The surface covered by this binder lay on a DUF952 domain-containing protein from Cyanophyceae. It ran along a helix bearing glutamates, threonines, a leucine and an isoleucine, and reached across to a loop with aromatic residues and an aspartate. The binder was a helical miniprotein of 78 residues. Every structure and binding effect here came from computation, not experiment.

The target sequence: MIFHITTPETWETAQLINKYESTSLEKEGFIHCSTKSQVINIANTFYSDYEQLIVLEINPDKLLAEIKWESPVHPNPDLEYNINDTEKLPHVYGVINLDAVEKIIYLCKDNQGLFKTF

The starting binder: QKMSKEEKEFEKEMEKQAKKLEKENGKGDSKELADLLVRLEALKNEFEEKGFLSRKAMKLYRKVHKMLVKQIKKAKKQ

The predicted pose of the binder on its target:
Amino acid sequence: MIFHITTPETWETAQLINKYESTSLEKEGFIHCSTKSQVINIANTFYSDYEQLIVLEINPDKLLAEIKWESPVHPNPDLEYNINDTEKLPHVYGVINLDAVEKIIYLCKDNQGLFKTF
Amino acid sequence: QKMSKEEKEFEKEMEKQAKKLEKENGKGDSKELADLLVRLEALKNEFEEKGFLSRKAMKLYRKVHKMLVKQIKKAKKQ
């Protein structure tokens, strides 16, 4: 299973148009995904201004788009995911067909203002 | 802190869209409304990435987003 962090607004849009797109798909050619163990660190590092997030649990065998497991490409080398060079990230080279989304996980901040794992 | 010209432009665009949606109130085509929703989200993300998205602008965007979602759902049920 691979995981994608998004916002409630973006997820609502995807359901209305029956496909998931992100800005990175147009700008970089792929959608950034992660493993389960990386989700909470990414949420707290890059999405700390959000009160609630949506995490898509995606079955890669159901994706219509190609998946490539690649090294992190940029953009904040010291803050991006805190991932060593042995961990590749799943990149989805196309829209995410909603049939591949098997579970929707809602993340809300706790009393300390941090997202917690499931 | 003073708002940049770009921040004011985004806010004006969101106010314009809100007024248009209030006037049309579910008369739009669902495909055209969905295209607008996608386009406004891309614009919001661009301004956010560049640091030009104020709290006021984000609040206006969320209002417009809710209006579009409601009107698209209404149009799809008809």

The first mutant changed valine 64 to phenylalanine and histidine 65 to leucine, and the predicted consequence for complex formation was a large loss. On the binder's third helix, Val64 had no steady contact, but His65 had hydrogen-bonded to the target's Thr13 and Glu9 backbone while resting against Glu9 and Glu12. Leucine cannot make those bonds, which may explain why no reliable complex emerged.

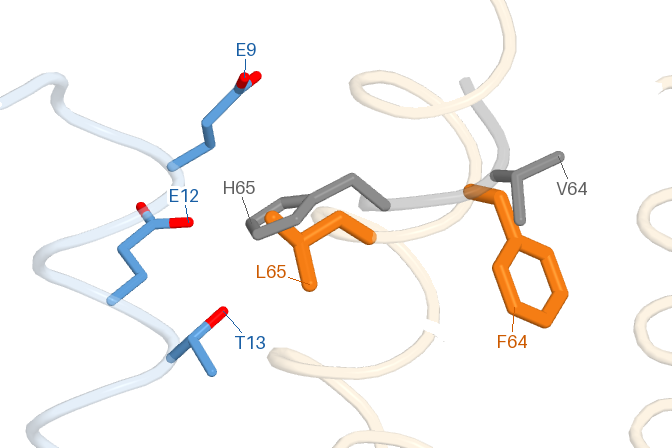
Histidine 65 to leucine and valine 64 to phenylalanine, with old side chains gray, new ones orange, and target Glu9, Glu12 and Thr13 blue. Each close-up shows one of several predicted models, with close polar atoms joined by dashes; the text counts only contacts that most of the models share.

Given glutamate 41 to aspartate and arginine 55 to lysine, the binder was expected to bind far better. On its second helix, Glu41 had hydrogen-bonded to target Thr10 and Thr13, whereas Asp41 kept only the Thr13 bond. Position 55 had no steady contact either way. Perhaps the shorter acid fitted more comfortably, but the contacts alone did not explain the gain. This mutant became the parent, the design on which further mutations were made.

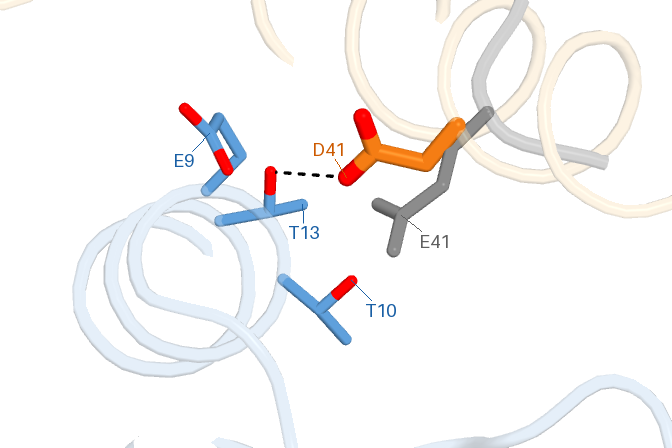
Glutamate 41 to aspartate, beside target Glu9, Thr10 and Thr13.

For histidine 65 to tyrosine with valine 69 to arginine, the computed binding outlook was strongly negative. The mutant could not be placed with confidence, and the parent stayed. Tyrosine may have been too large for the histidine's hydrogen-bonding site, while arginine put a long, charged chain where valine had nestled against target Glu12 and Leu16.

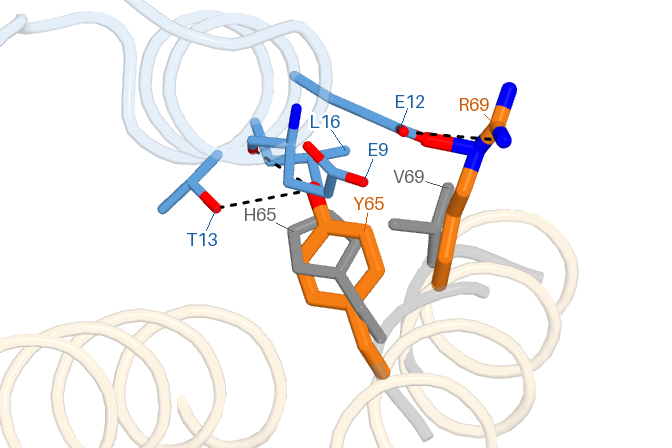
Histidine 65 to tyrosine and valine 69 to arginine, near target Glu9, Glu12, Thr13 and Leu16.

With asparagine 45 to glutamate and glutamate 48 to histidine, predicted binding improved. Glu45 kept the hydrogen bond to target Thr23 and added packing and a bond to its backbone. His48 stayed against target Tyr50 but hydrogen-bonded to Asp49 instead, plausibly a better neighbour for histidine than for another acid. The binder's Lys44 also gained a bond to target Thr7. Both mutations were carried forward.

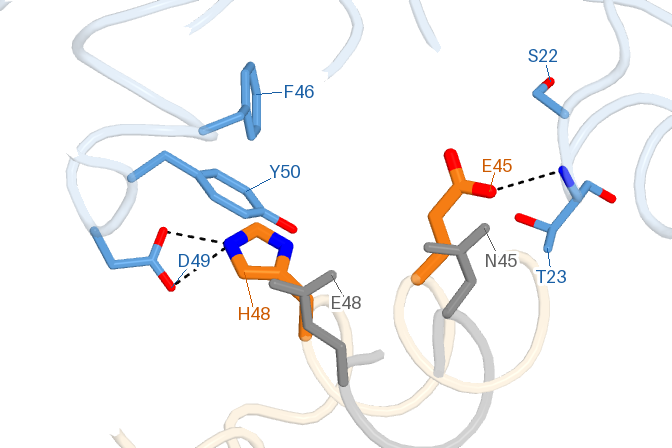
Asparagine 45 to glutamate and glutamate 48 to histidine, with target Thr23, Asp49 and Tyr50.

Changing aspartate 41 to lysine and lysine 44 to leucine brought a large loss in modelled complex formation. Asp41 had hydrogen-bonded to target Thr13, and Lys44 to target Thr7 and Tyr50. A reversed charge and a nonpolar side chain probably suited this hydroxyl-rich patch poorly. No dependable binding arrangement appeared, and neither mutation was kept.

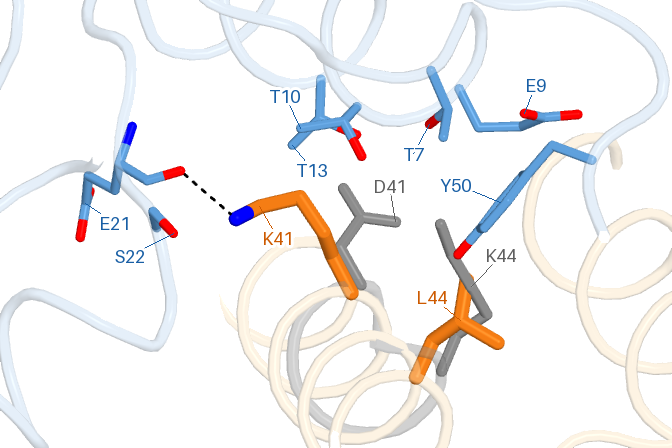
Aspartate 41 to lysine and lysine 44 to leucine, facing target Thr7, Thr10, Thr13 and Tyr50.

When the parent received aspartate 41 to leucine and glutamate 45 to lysine, it was predicted to bind far worse. The acids that had bonded to target Thr13 and Thr23 were both gone, and the binder's position became uncertain. Neither new side chain can accept a hydrogen bond from threonine, a likely reason for the decline. The parent stood.

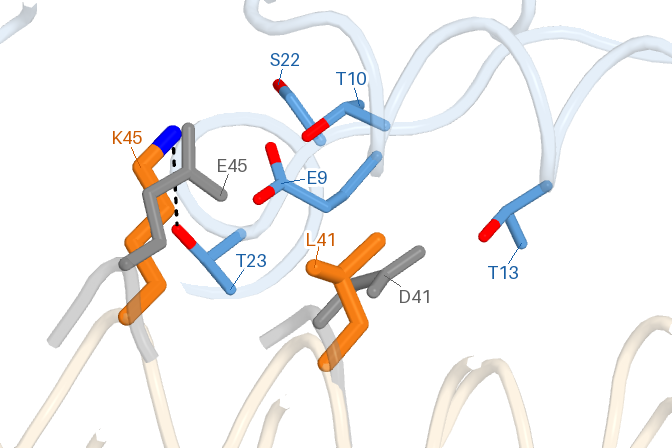
Aspartate 41 to leucine and glutamate 45 to lysine, near target Thr13 and Thr23.

The predicted outlook for lysine 44 to leucine with glutamate 45 to alanine was negative. Leu44 only grazed target Tyr50, and Ala45 scarcely reached target Thr23. The hydrogen bonds from both positions had vanished, apparently with too little packing to compensate, and the pair was dropped.

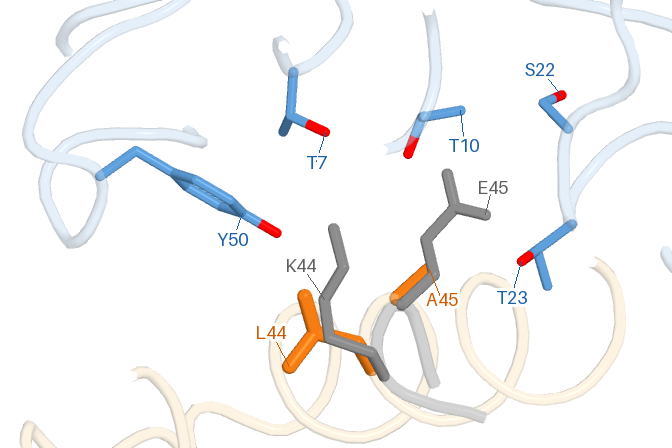
Lysine 44 to leucine and glutamate 45 to alanine, with target Thr7, Thr23 and Tyr50.

With glycine 28 to methionine and lysine 76 to arginine, computed binding strengthened. Position 28, in a binder loop, made no lasting target contact before or after, and Arg76 bonded to the backbone of target Leu16 just as lysine had. The contacts left this gain unexplained. The mutant became the new parent.

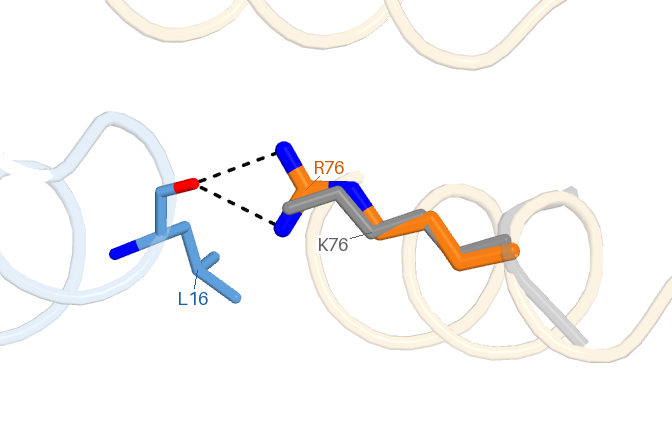
Lysine 76 to arginine, beside target Leu16.

For tyrosine 61 to isoleucine and isoleucine 72 to glutamine, the predicted consequence was a large loss of binding. Ile61 lost the ring's contact with target Glu9, and polar Gln72 only brushed target Leu16, where isoleucine had packed. The second helix's contacts shifted too: it gained some with target Glu9 and Thr10, but Val38 left target Ile17 and Lys44 lost its bond to target Tyr50. Poorer packing may have unsettled the whole interface. The parent was retained.

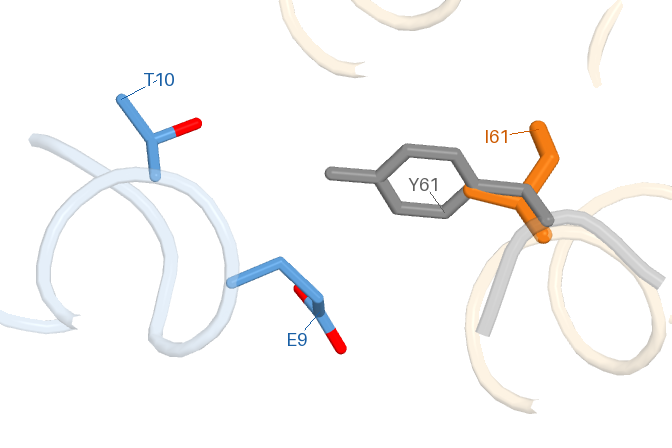
Tyrosine 61 to isoleucine, near target Glu9 and Thr10.

Given valine 38 to tyrosine and aspartate 41 to tyrosine, the binder was expected to bind much more weakly. Compact Val38 had leaned on target Ile17, and Asp41 had bonded to target Thr13. Two bulky rings probably crowded this close approach. No convincing complex was found, and the mutant was set aside.

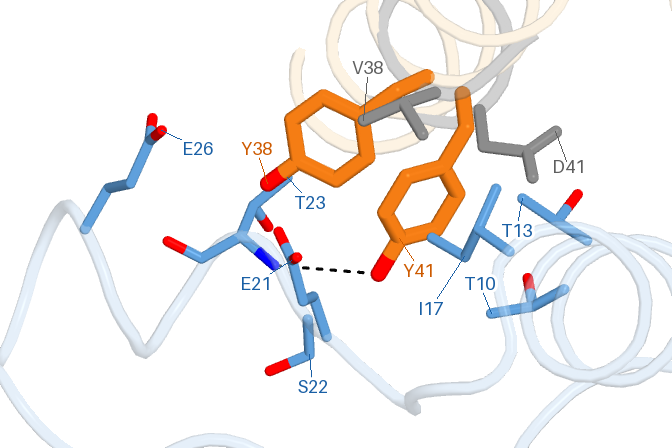
Valine 38 to tyrosine and aspartate 41 to tyrosine, facing target Thr10, Thr13 and Ile17.

For leucine 53 to tryptophan with histidine 65 to leucine, the modelled outlook was sharply negative. Leu53, in a binder loop, had only skimmed target Tyr50, whereas His65 had bonded to target Glu9 and Thr13. Once again a mutant lacking that histidine could not be reliably positioned, suggesting that it mattered, although tryptophan could have contributed. The parent remained.

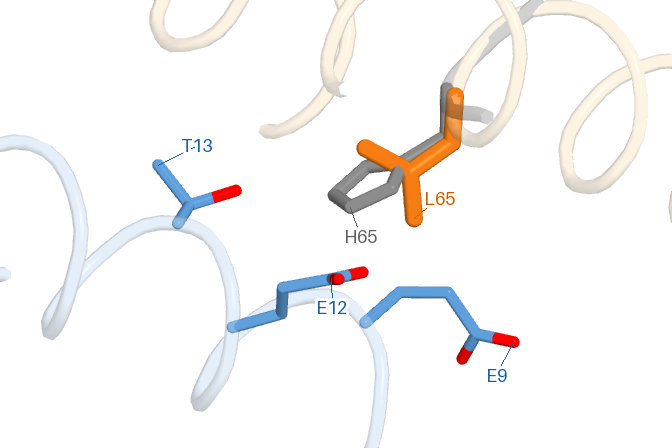
Histidine 65 to leucine, with the mutant laid onto the earlier design's pose beside target Glu9, Glu12 and Thr13.

With leucine 37 to proline and glutamate 49 to histidine, predicted binding weakened greatly. Pro37 still touched target Thr13, but His49 gave up the salt bridge to target Lys27. The binder's Val38 also lost target Ile17, and its Lys44 and Met58 lost contacts with target Tyr50. Proline may have distorted the helix, compounding the missing charge pair. Neither mutation was retained.

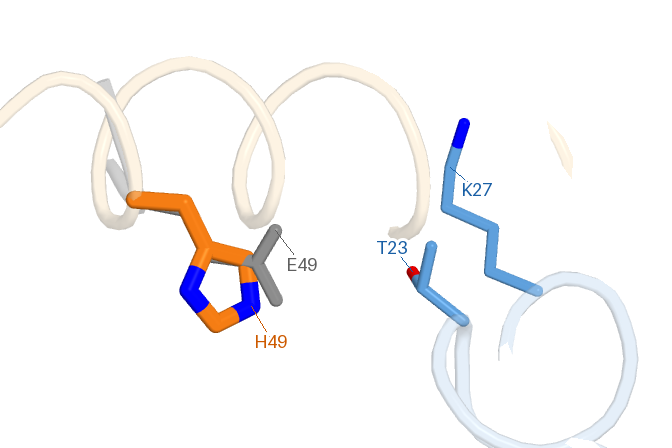
Glutamate 49 to histidine, near target Thr23 and Lys27.

Changing lysine 44 to glutamine and histidine 48 to phenylalanine made essentially no difference to computed complex formation. Gln44 kept the hydrogen bond to target Tyr50 and also lay against it. Phe48 lost the bond to target Asp49 but packed with Tyr47 and Tyr50, while the binder's Leu53 settled against Asp49 and Tyr50. Added packing perhaps offset the lost bond. The parent was unchanged.

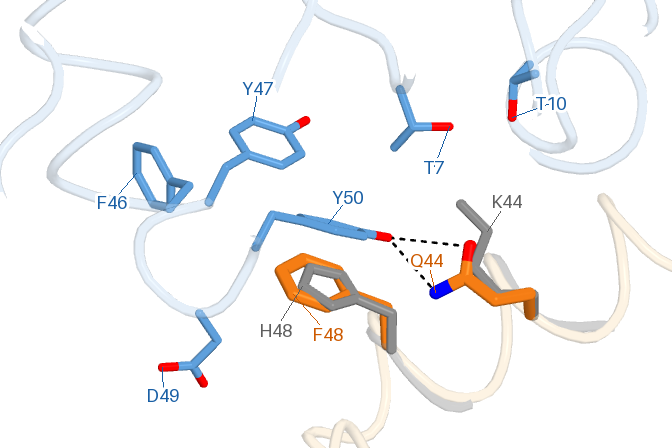
Lysine 44 to glutamine and histidine 48 to phenylalanine, with target Tyr47, Asp49 and Tyr50.

When given histidine 48 to lysine and tyrosine 61 to arginine, the binder was predicted to bind far worse. His48 had engaged target Asp49 and Tyr50, and Tyr61 had rested on target Glu9. Positive charges near those acids might seem attractive, yet no trustworthy complex resulted, possibly because flexible chains could not replace the rings' packing. This pair was discarded.

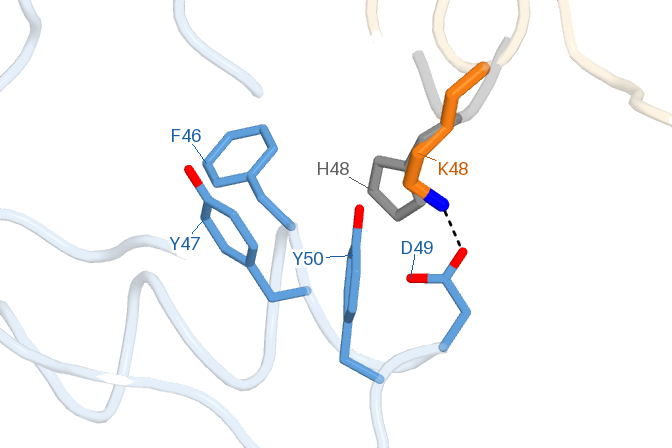
Histidine 48 to lysine, beside target Phe46, Tyr47, Asp49 and Tyr50.

The computed outlook for leucine 37 to asparagine with valine 69 to arginine was strongly negative. Leu37 had covered target Thr13, and Val69 had met target Glu12 and Leu16. Making both polar probably spoiled the nonpolar packing along the target helix. The binder found no well-defined position, and the parent stayed.

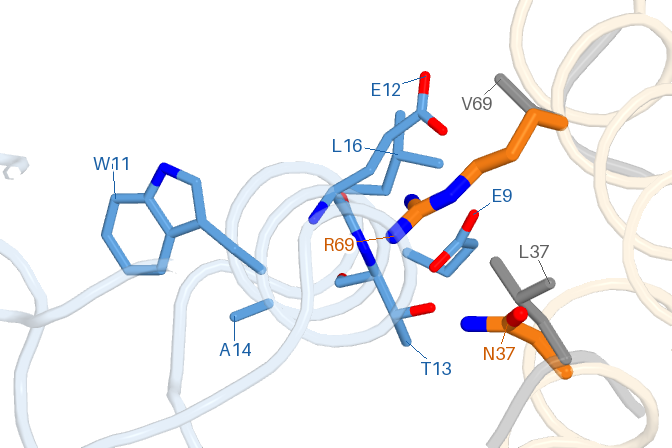
Leucine 37 to asparagine and valine 69 to arginine, laid onto the earlier design's pose near target Glu12, Thr13 and Leu16.

With lysine 44 to glutamine and glycine 51 to alanine, predicted binding improved. Gln44 again both bonded to and packed against target Tyr50. Ala51 only brushed target Asp49, but its loop neighbours Phe52 and Leu53 now pressed against that residue, and the Leu53 backbone hydrogen-bonded to it, while His48 ceased packing there. Alanine may have steadied the loop, though neither mutation was tested alone. Both were kept.

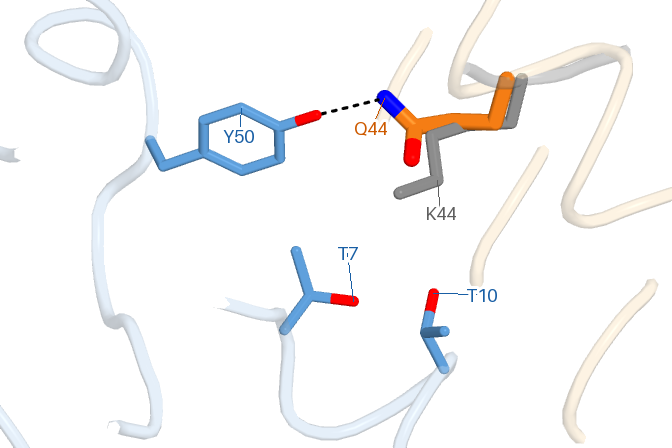
Lysine 44 to glutamine, near target Thr7, Thr10 and Tyr50.

That mutant was the best overall, predicted to bind far better than the start. It had acquired Met28, Asp41, Gln44, Glu45, His48, Ala51, Lys55 and Arg76.

The final binder: QKMSKEEKEFEKEMEKQAKKLEKENGKMDSKELADLLVRLDALQEEFHEKAFLSKKAMKLYRKVHKMLVKQIKKARKQ

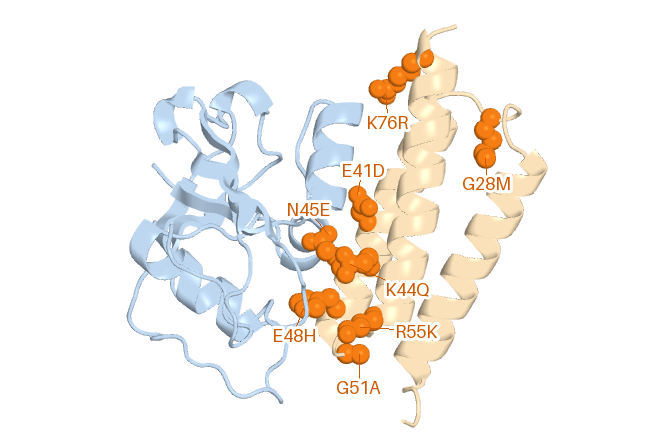
The whole final complex, with the target pale blue, the binder pale orange, and side chains that differ from the start as orange spheres.

So what did this target want from a binder? Because mutations came in pairs, each preference remained an inference. Around target Thr13, the predictions favored a short acid at binder position 41 and histidine at 65. They favored nonpolar Leu37, Val38, Val69 and Ile72 along the target's Thr13, Leu16 and Ile17, with Tyr61 against target Glu9 and Arg76 bonding to the Leu16 backbone. Further along, they favored glutamates at 45 and 49 for target Thr23 and Lys27. At target Asp49 and Tyr50, they favored a hydrogen-bonding side chain at 44, a ring at 48, and a closely fitting binder loop from 51 to 53.

The predictions argued against nonpolar replacements at 41, 44, 45 and 65, bulky rings at 38, 41 and 65, and proline in the second helix. They also disfavored polar side chains at 37, 69 and 72, and new positive charges at 41, 45, 48 and 61, even where a target acid lay close by.